Biochemist: What surface does the binder cover on our target, a DUF6520 family protein from Empedobacter, or possibly one domain of it?

The target sequence is: MKTNFKQIILPAVIIMMGTGAAFATNQAKQNESKLAIVPGYIYNTELKSCEEVRMCSTEGNEICTLNDLPTGQQVFDLNNPGEFNTCSTILFKP

The starting antibody Fv is: VH: QVQLVESGGGLVQPGGSLRLSCAASGFEFRYRSMSWVRQAPGKGLEWVSAIESDGDSTYYADSVKGRFTISRDNSKNTLYLQMNSLRAEDTAVYYCARIVKLARGRIPTLVWGQGTLVTVSS VL: QSALTQPASVSGSPGQSITISCTGTSSDIGGGDNVSWYQQHPGKAPKLMIYGVSRRPSGVSNRFSGSKSGNTASLTISGLQAGDEADYYCSSYVYSEKKFVFGTGTKVEIK

Structural biologist: It covers strand and loop residues from Tyr41 to Arg54, plus loops around Leu66, Asp77 and Phe84, a surface mixing acidic and hydrophobic side chains. Target residues carry no prefix, while H: and L: mark the antibody's heavy and light chains, each numbered sequentially. All structures here are computer models, and the effects on binding are predicted from them rather than measured.

Biochemist: What happens with tyrosine in place of H:Leu102?

Structural biologist: This CDR-H3 leucine rests against Leu47, Ser49 and Glu51. The mutant ranks worse than the starting design, our running best. It has no reliable bound arrangement, so I can only infer that the longer, rigid ring fits poorly.

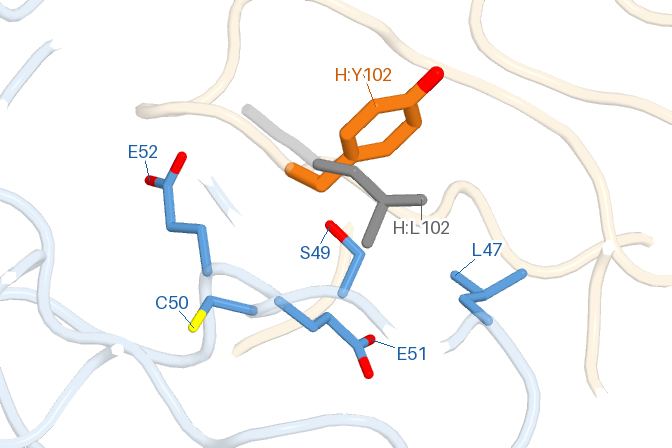
Tyrosine in place of H:Leu102 near Leu47, Ser49 and Glu51, with the old side chain gray, the new one orange and target residues blue. In every panel, a dashed line is a polar contact in that particular model; the text goes by what most predictions agree on, which may be fewer bonds.

Biochemist: How about phenylalanine in place of H:Ala103, with lysine in place of L:Arg55?

Structural biologist: Both original residues touch Phe84, from CDR-H3 and CDR-L2 respectively. The pair is predicted to be damaging. The mutant's placement is uncertain, and although the added ring might crowd Phe84, this pair alone cannot assign responsibility.

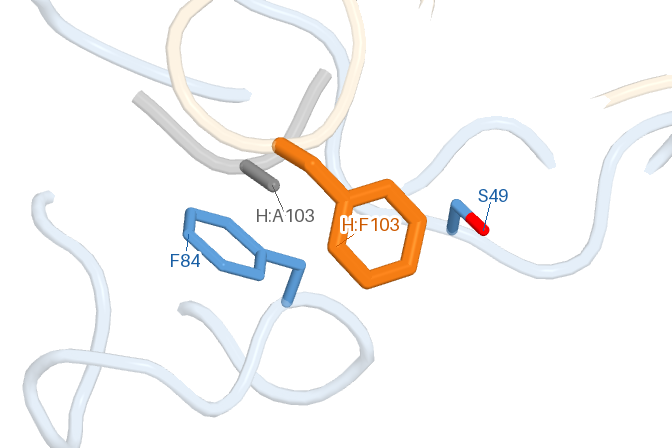
Phenylalanine in place of H:Ala103, with Ser49 and Phe84.

Biochemist: And phenylalanine in place of H:Ala103, with aspartate in place of H:Ser53?

Structural biologist: The alanine meets Phe84, while the CDR-H2 serine has no consistent target contact. This mutant also ranks worse, without a dependable docking position. Suspicion falls on the shared phenylalanine, though aspartate could also be unwelcome near an acidic surface.

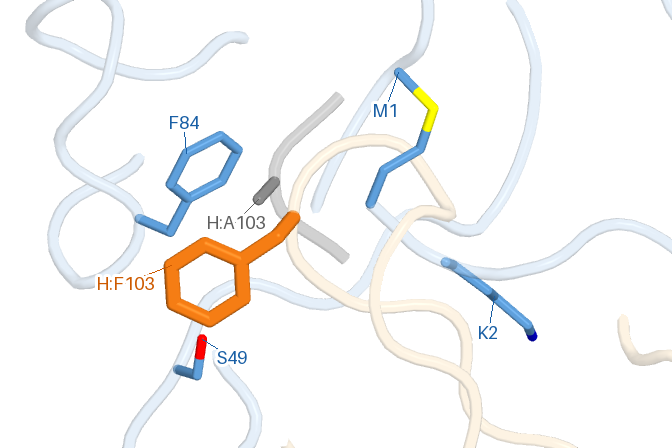
Phenylalanine in place of H:Ala103, with Met1, Lys2, Ser49 and Phe84.

Biochemist: What about tyrosine in place of H:Arg98 and lysine in place of H:Val100?

Structural biologist: In CDR-H3, the arginine forms a salt bridge with Glu51, and the valine lies against Leu47 and Glu51. A much weaker binder is expected. No convincing complex emerges. Removing a charge partner and a compact hydrophobic neighbor could both matter, but their effects are inseparable here.

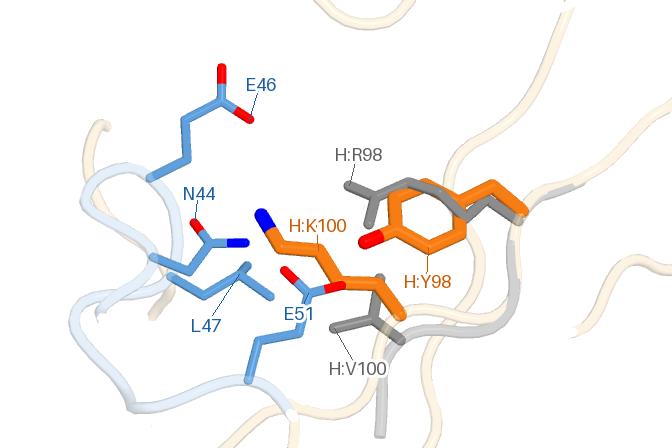
Tyrosine in place of H:Arg98 and lysine in place of H:Val100, laid onto the earlier design's pose, with Leu47 and Glu51.

Biochemist: What does lysine in place of L:Arg55 do alone?

Structural biologist: The arginine leans on Phe84. Its replacement is predicted to be tolerated, with no clear gain. Lysine keeps that contact, probably through its similar hydrocarbon stretch. This points further toward H:Phe103 as the trouble in their earlier pairing.

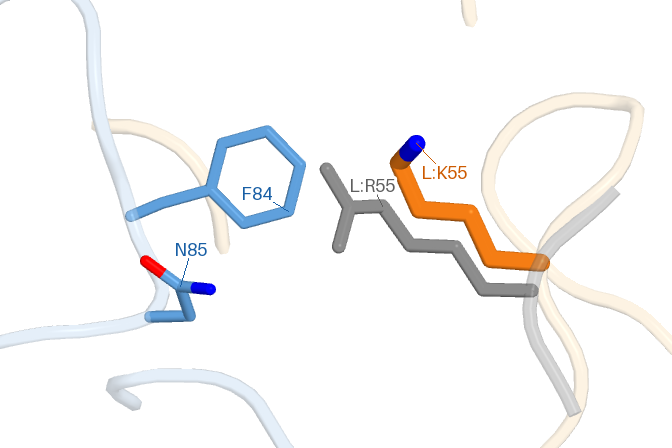
Lysine in place of L:Arg55, with Phe84 and Asn85.

Biochemist: Suppose we put aspartate in place of H:Tyr31?

Structural biologist: This CDR-H1 tyrosine sits against Val53, Arg54 and Leu66, and hydrogen bonds to Arg54 and Asp68. The substitution is predicted to be severely damaging, and the mutant cannot be placed reliably. Aspartate might attract Arg54, but it probably cannot replace the ring's broad contact and may repel Asp68.

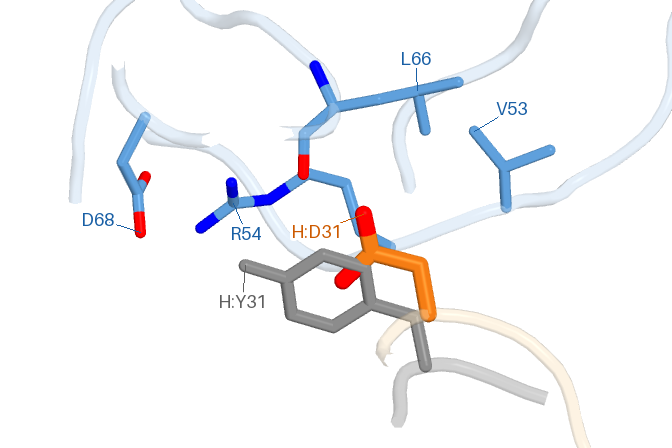
Aspartate in place of H:Tyr31, with Val53, Arg54, Leu66 and Asp68.

Biochemist: And glutamate in place of H:Arg30, plus arginine in place of H:Ala103?

Structural biologist: The CDR-H1 arginine makes a salt bridge with Asp68, and the alanine touches Phe84. Together the substitutions rank worse, leaving the binding mode unresolved. Charge reversal opposite Asp68 and extra bulk beside Phe84 are both plausible causes.

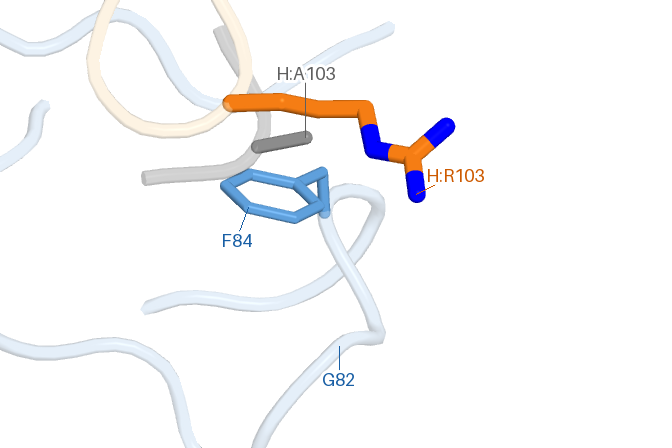
Arginine in place of H:Ala103, with Gly82 and Phe84.

Biochemist: What about arginine in place of H:Ala103 by itself?

Structural biologist: That exchanges only the methyl group facing Phe84. The mutant is expected to be a weaker binder, again with no trustworthy placement. A long, charged side chain seems unsuitable here, and could account for the preceding result without H:Glu30.

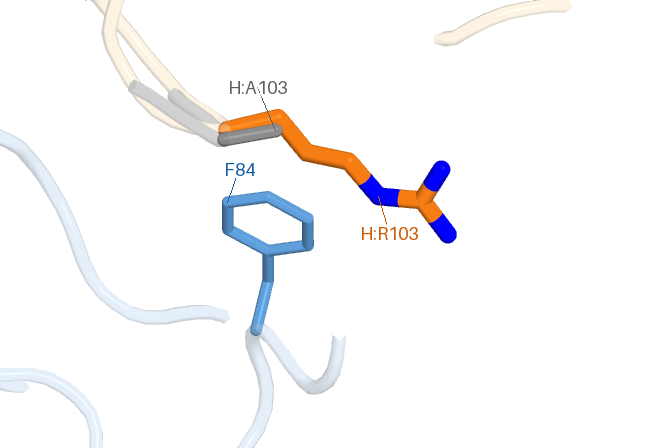
Arginine in place of H:Ala103, beside Phe84.

Biochemist: How does leucine in place of L:Arg55 fare?

Structural biologist: The arginine's partner is still Phe84. This mutant ranks about level with the running best. Leucine also nestles against the ring, suggesting that hydrocarbon contact suffices in this arrangement, even without a positive charge.

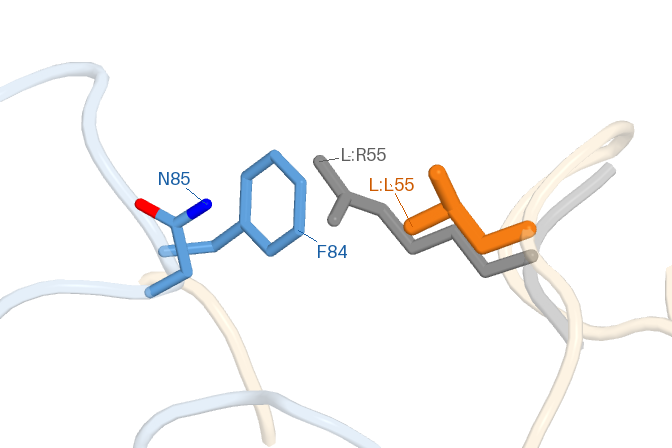
Leucine in place of L:Arg55, with Phe84 and Asn85.

Biochemist: What about asparagine in place of H:Arg106, with tyrosine in place of L:Asp33?

Structural biologist: The CDR-H3 arginine only grazes Pro81 and Phe84, and the CDR-L1 aspartate has no lasting target contact. The combination is predicted to be damaging. It yields no dependable complex, and those sparse original contacts don't explain why.

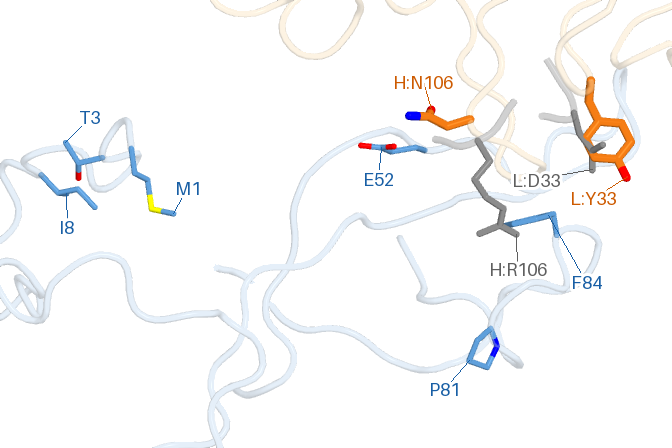
Asparagine in place of H:Arg106 and tyrosine in place of L:Asp33, with target residues including Glu52, Pro81 and Phe84.

Biochemist: And alanine in place of H:Pro108?

Structural biologist: This CDR-H3 proline makes no persistent contact with the target. The mutant ranks far better and becomes the running best, so H:Ala108 is carried forward. Alanine makes no steady contact either, but the binder shifts. H:Tyr31 loses its hydrogen bond to Asp68, and H:Leu102 leaves Leu47 and Ser49. Those losses don't explain the gain. Perhaps releasing proline's backbone restriction lets the loop settle more comfortably.

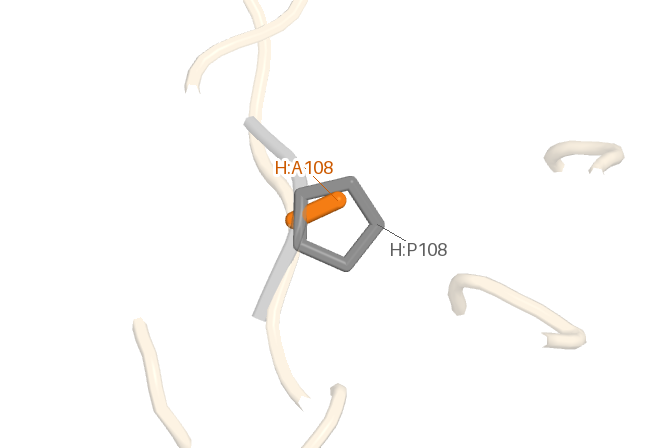
Alanine in place of H:Pro108, with no target residue close enough to be drawn.

Biochemist: On that background, what about lysine in place of H:Tyr31 and serine in place of H:Ala103?

Structural biologist: The tyrosine now lies against Arg54 and hydrogen bonds to it, while the alanine touches Phe84. This is expected to be a far weaker binder than the running best. Lysine reaches Leu66 but brings positive charge close to Arg54, whereas serine keeps the Phe84 contact. The binder moves, gaining a backbone hydrogen bond from H:Gly105 to Glu52, but H:Arg32 leaves Val53 and L:Tyr51 loses a hydrogen bond to Ser49. Losing the ring and adding repulsion seem likely causes, though serine may contribute.

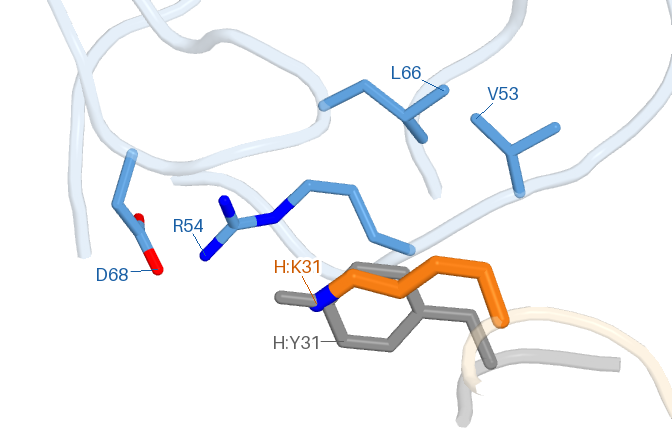
Lysine in place of H:Tyr31, with Val53, Arg54, Leu66 and Asp68.

Biochemist: What happens with leucine in place of L:Tyr51?

Structural biologist: This framework tyrosine covers Leu47 and Ser49, hydrogen bonding to Ser49 and the Leu47 backbone. The substitution is predicted to be tolerated, and the running best stands. Leucine merely brushes Leu47. As the binder shifts, H:Leu102 trades Glu51 for Ser49, H:Ala103 leaves Phe84, and L:Arg55 hydrogen bonds to Ser49. Neighbors apparently compensate for the missing tyrosine.

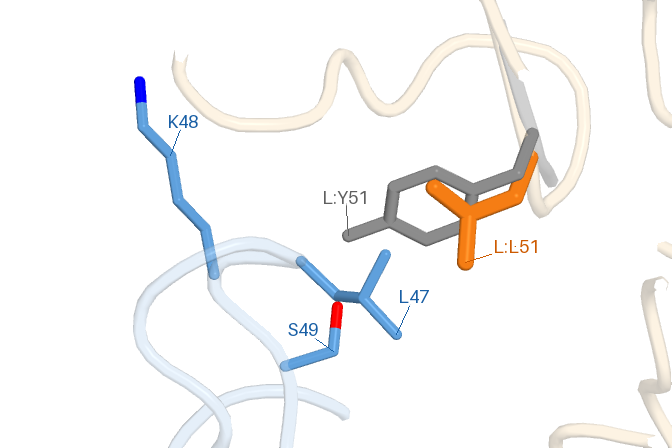
Leucine in place of L:Tyr51, with Leu47, Lys48 and Ser49.

Biochemist: And leucine in place of L:Tyr51 together with lysine in place of L:Arg55?

Structural biologist: In the running best, the tyrosine holds Leu47 and Ser49, and the arginine meets Phe84. The pair is predicted to be advantageous, and both join H:Ala108 in the new running best. Leucine only skims Leu47 and Ser49, but lysine lies against Lys48 and Phe84 and hydrogen bonds to Asn85 and the Lys48 backbone. The binder shifts, bringing H:Tyr31 onto Val53 and Leu66, while H:Leu102, H:Ala103 and H:Arg104 ease off Glu51, Phe84 and Leu78 respectively. The smaller leucine may give lysine room. Neither helped alone, although lysine was assessed singly only before H:Ala108 arrived.

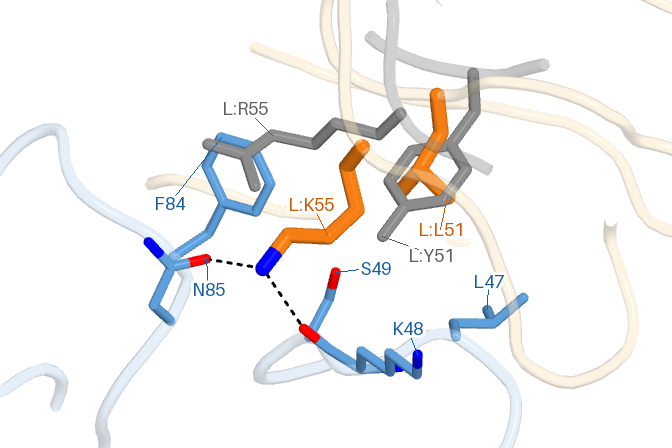
Leucine in place of L:Tyr51 and lysine in place of L:Arg55, with Leu47, Lys48, Ser49, Phe84 and Asn85.

Biochemist: How about isoleucine in place of H:Ala103?

Structural biologist: The alanine now sits just within reach of Tyr41, Leu78, Gly82, Glu83 and Phe84. The mutant ranks far worse. Isoleucine presses against Gly82, Glu83 and Phe84, and H:Gly105 gains a backbone hydrogen bond to Glu52, so more contact need not help. As with phenylalanine and arginine, I suspect the bulk disturbs how the loop sits.

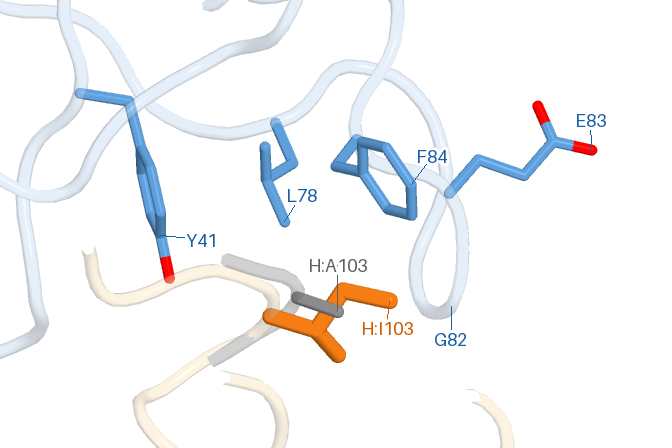
Isoleucine in place of H:Ala103, with Tyr41, Leu78, Gly82, Glu83 and Phe84.

Biochemist: What about leucine in place of L:Ser58?

Structural biologist: This CDR-L2 serine hydrogen bonds to the Thr45 backbone and lies against Glu46, with which it shares a backbone-to-backbone hydrogen bond. The ranking is essentially unchanged, so serine stays. Leucine loses the Thr45 bond, keeps the Glu46 interactions and adds contact with Lys48. That may be an even trade, with the backbone bond indifferent to the side chain.

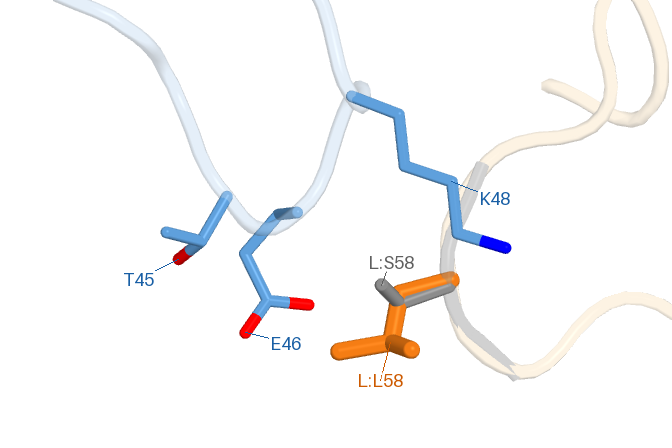
Leucine in place of L:Ser58, with Thr45, Glu46 and Lys48.

Biochemist: And asparagine in place of H:Arg104, with tyrosine in place of L:Lys55?

Structural biologist: The CDR-H3 arginine forms a salt bridge with Asp77, touches Pro81 and makes a backbone hydrogen bond to Tyr41. The lysine engages Lys48, Phe84 and Asn85. A much weaker binder is expected. Asparagine offers only a hydrogen bond to Tyr41, and tyrosine keeps only Phe84. H:Arg30 regains its salt bridge with Asp68 and H:Ala103 returns to Phe84, but these apparently cannot offset the lost polar interactions. Either substitution, or both, could be responsible.

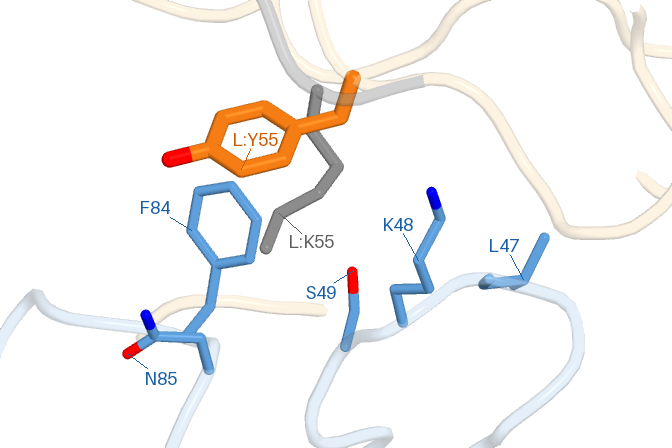
Tyrosine in place of L:Lys55, with Leu47, Lys48, Ser49, Phe84 and Asn85.

Biochemist: Which design comes out best overall?

Structural biologist: The one with alanine in place of H:Pro108, leucine in place of L:Tyr51 and lysine in place of L:Arg55. It ranks far better than the start, and its interface is predicted with confidence.

Its sequence is: VH: QVQLVESGGGLVQPGGSLRLSCAASGFEFRYRSMSWVRQAPGKGLEWVSAIESDGDSTYYADSVKGRFTISRDNSKNTLYLQMNSLRAEDTAVYYCARIVKLARGRIATLVWGQGTLVTVSS VL: QSALTQPASVSGSPGQSITISCTGTSSDIGGGDNVSWYQQHPGKAPKLMILGVSKRPSGVSNRFSGSKSGNTASLTISGLQAGDEADYYCSSYVYSEKKFVFGTGTKVEIK

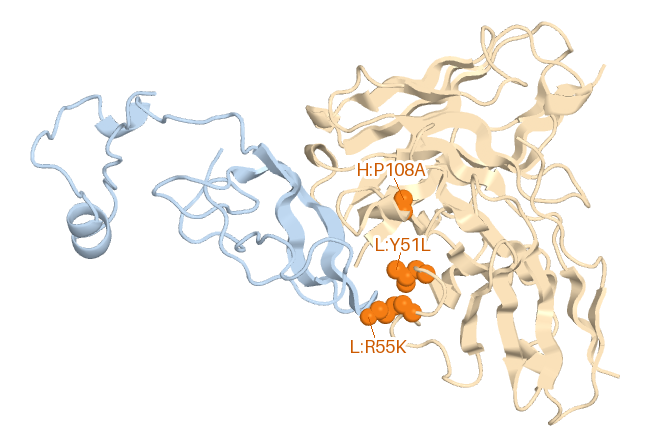
The whole final complex, with the target pale blue, the binder pale orange and the side chains that differ from the start as orange spheres.

Biochemist: So what does this target want from a binder?

Structural biologist: The predictions favor an aromatic, hydrogen-bonding residue at H:Tyr31, covering Val53, Arg54 and Leu66. They retain positive partners for the acids, with H:Arg32 and H:Arg98 at Glu51 and H:Arg104 at Asp77, though none is tested individually. H:Val100 and L:Pro57 supply hydrophobic contact to Leu47, and H:Leu102 and H:Ile107 to Phe84. Backbone hydrogen bonds tie H:Lys101 to Glu52 and L:Ser58 to Glu46, the latter position also accepting leucine.

Beyond that, they favor alanine over proline at H:108, apparently for loop shape, and slender L:Lys55 paired with L:Leu51, reaching Asn85 and the Lys48 backbone. They argue against bulk at H:103, tyrosine at H:102 in the starting arrangement, and trading the H:Tyr31 ring for a charged side chain.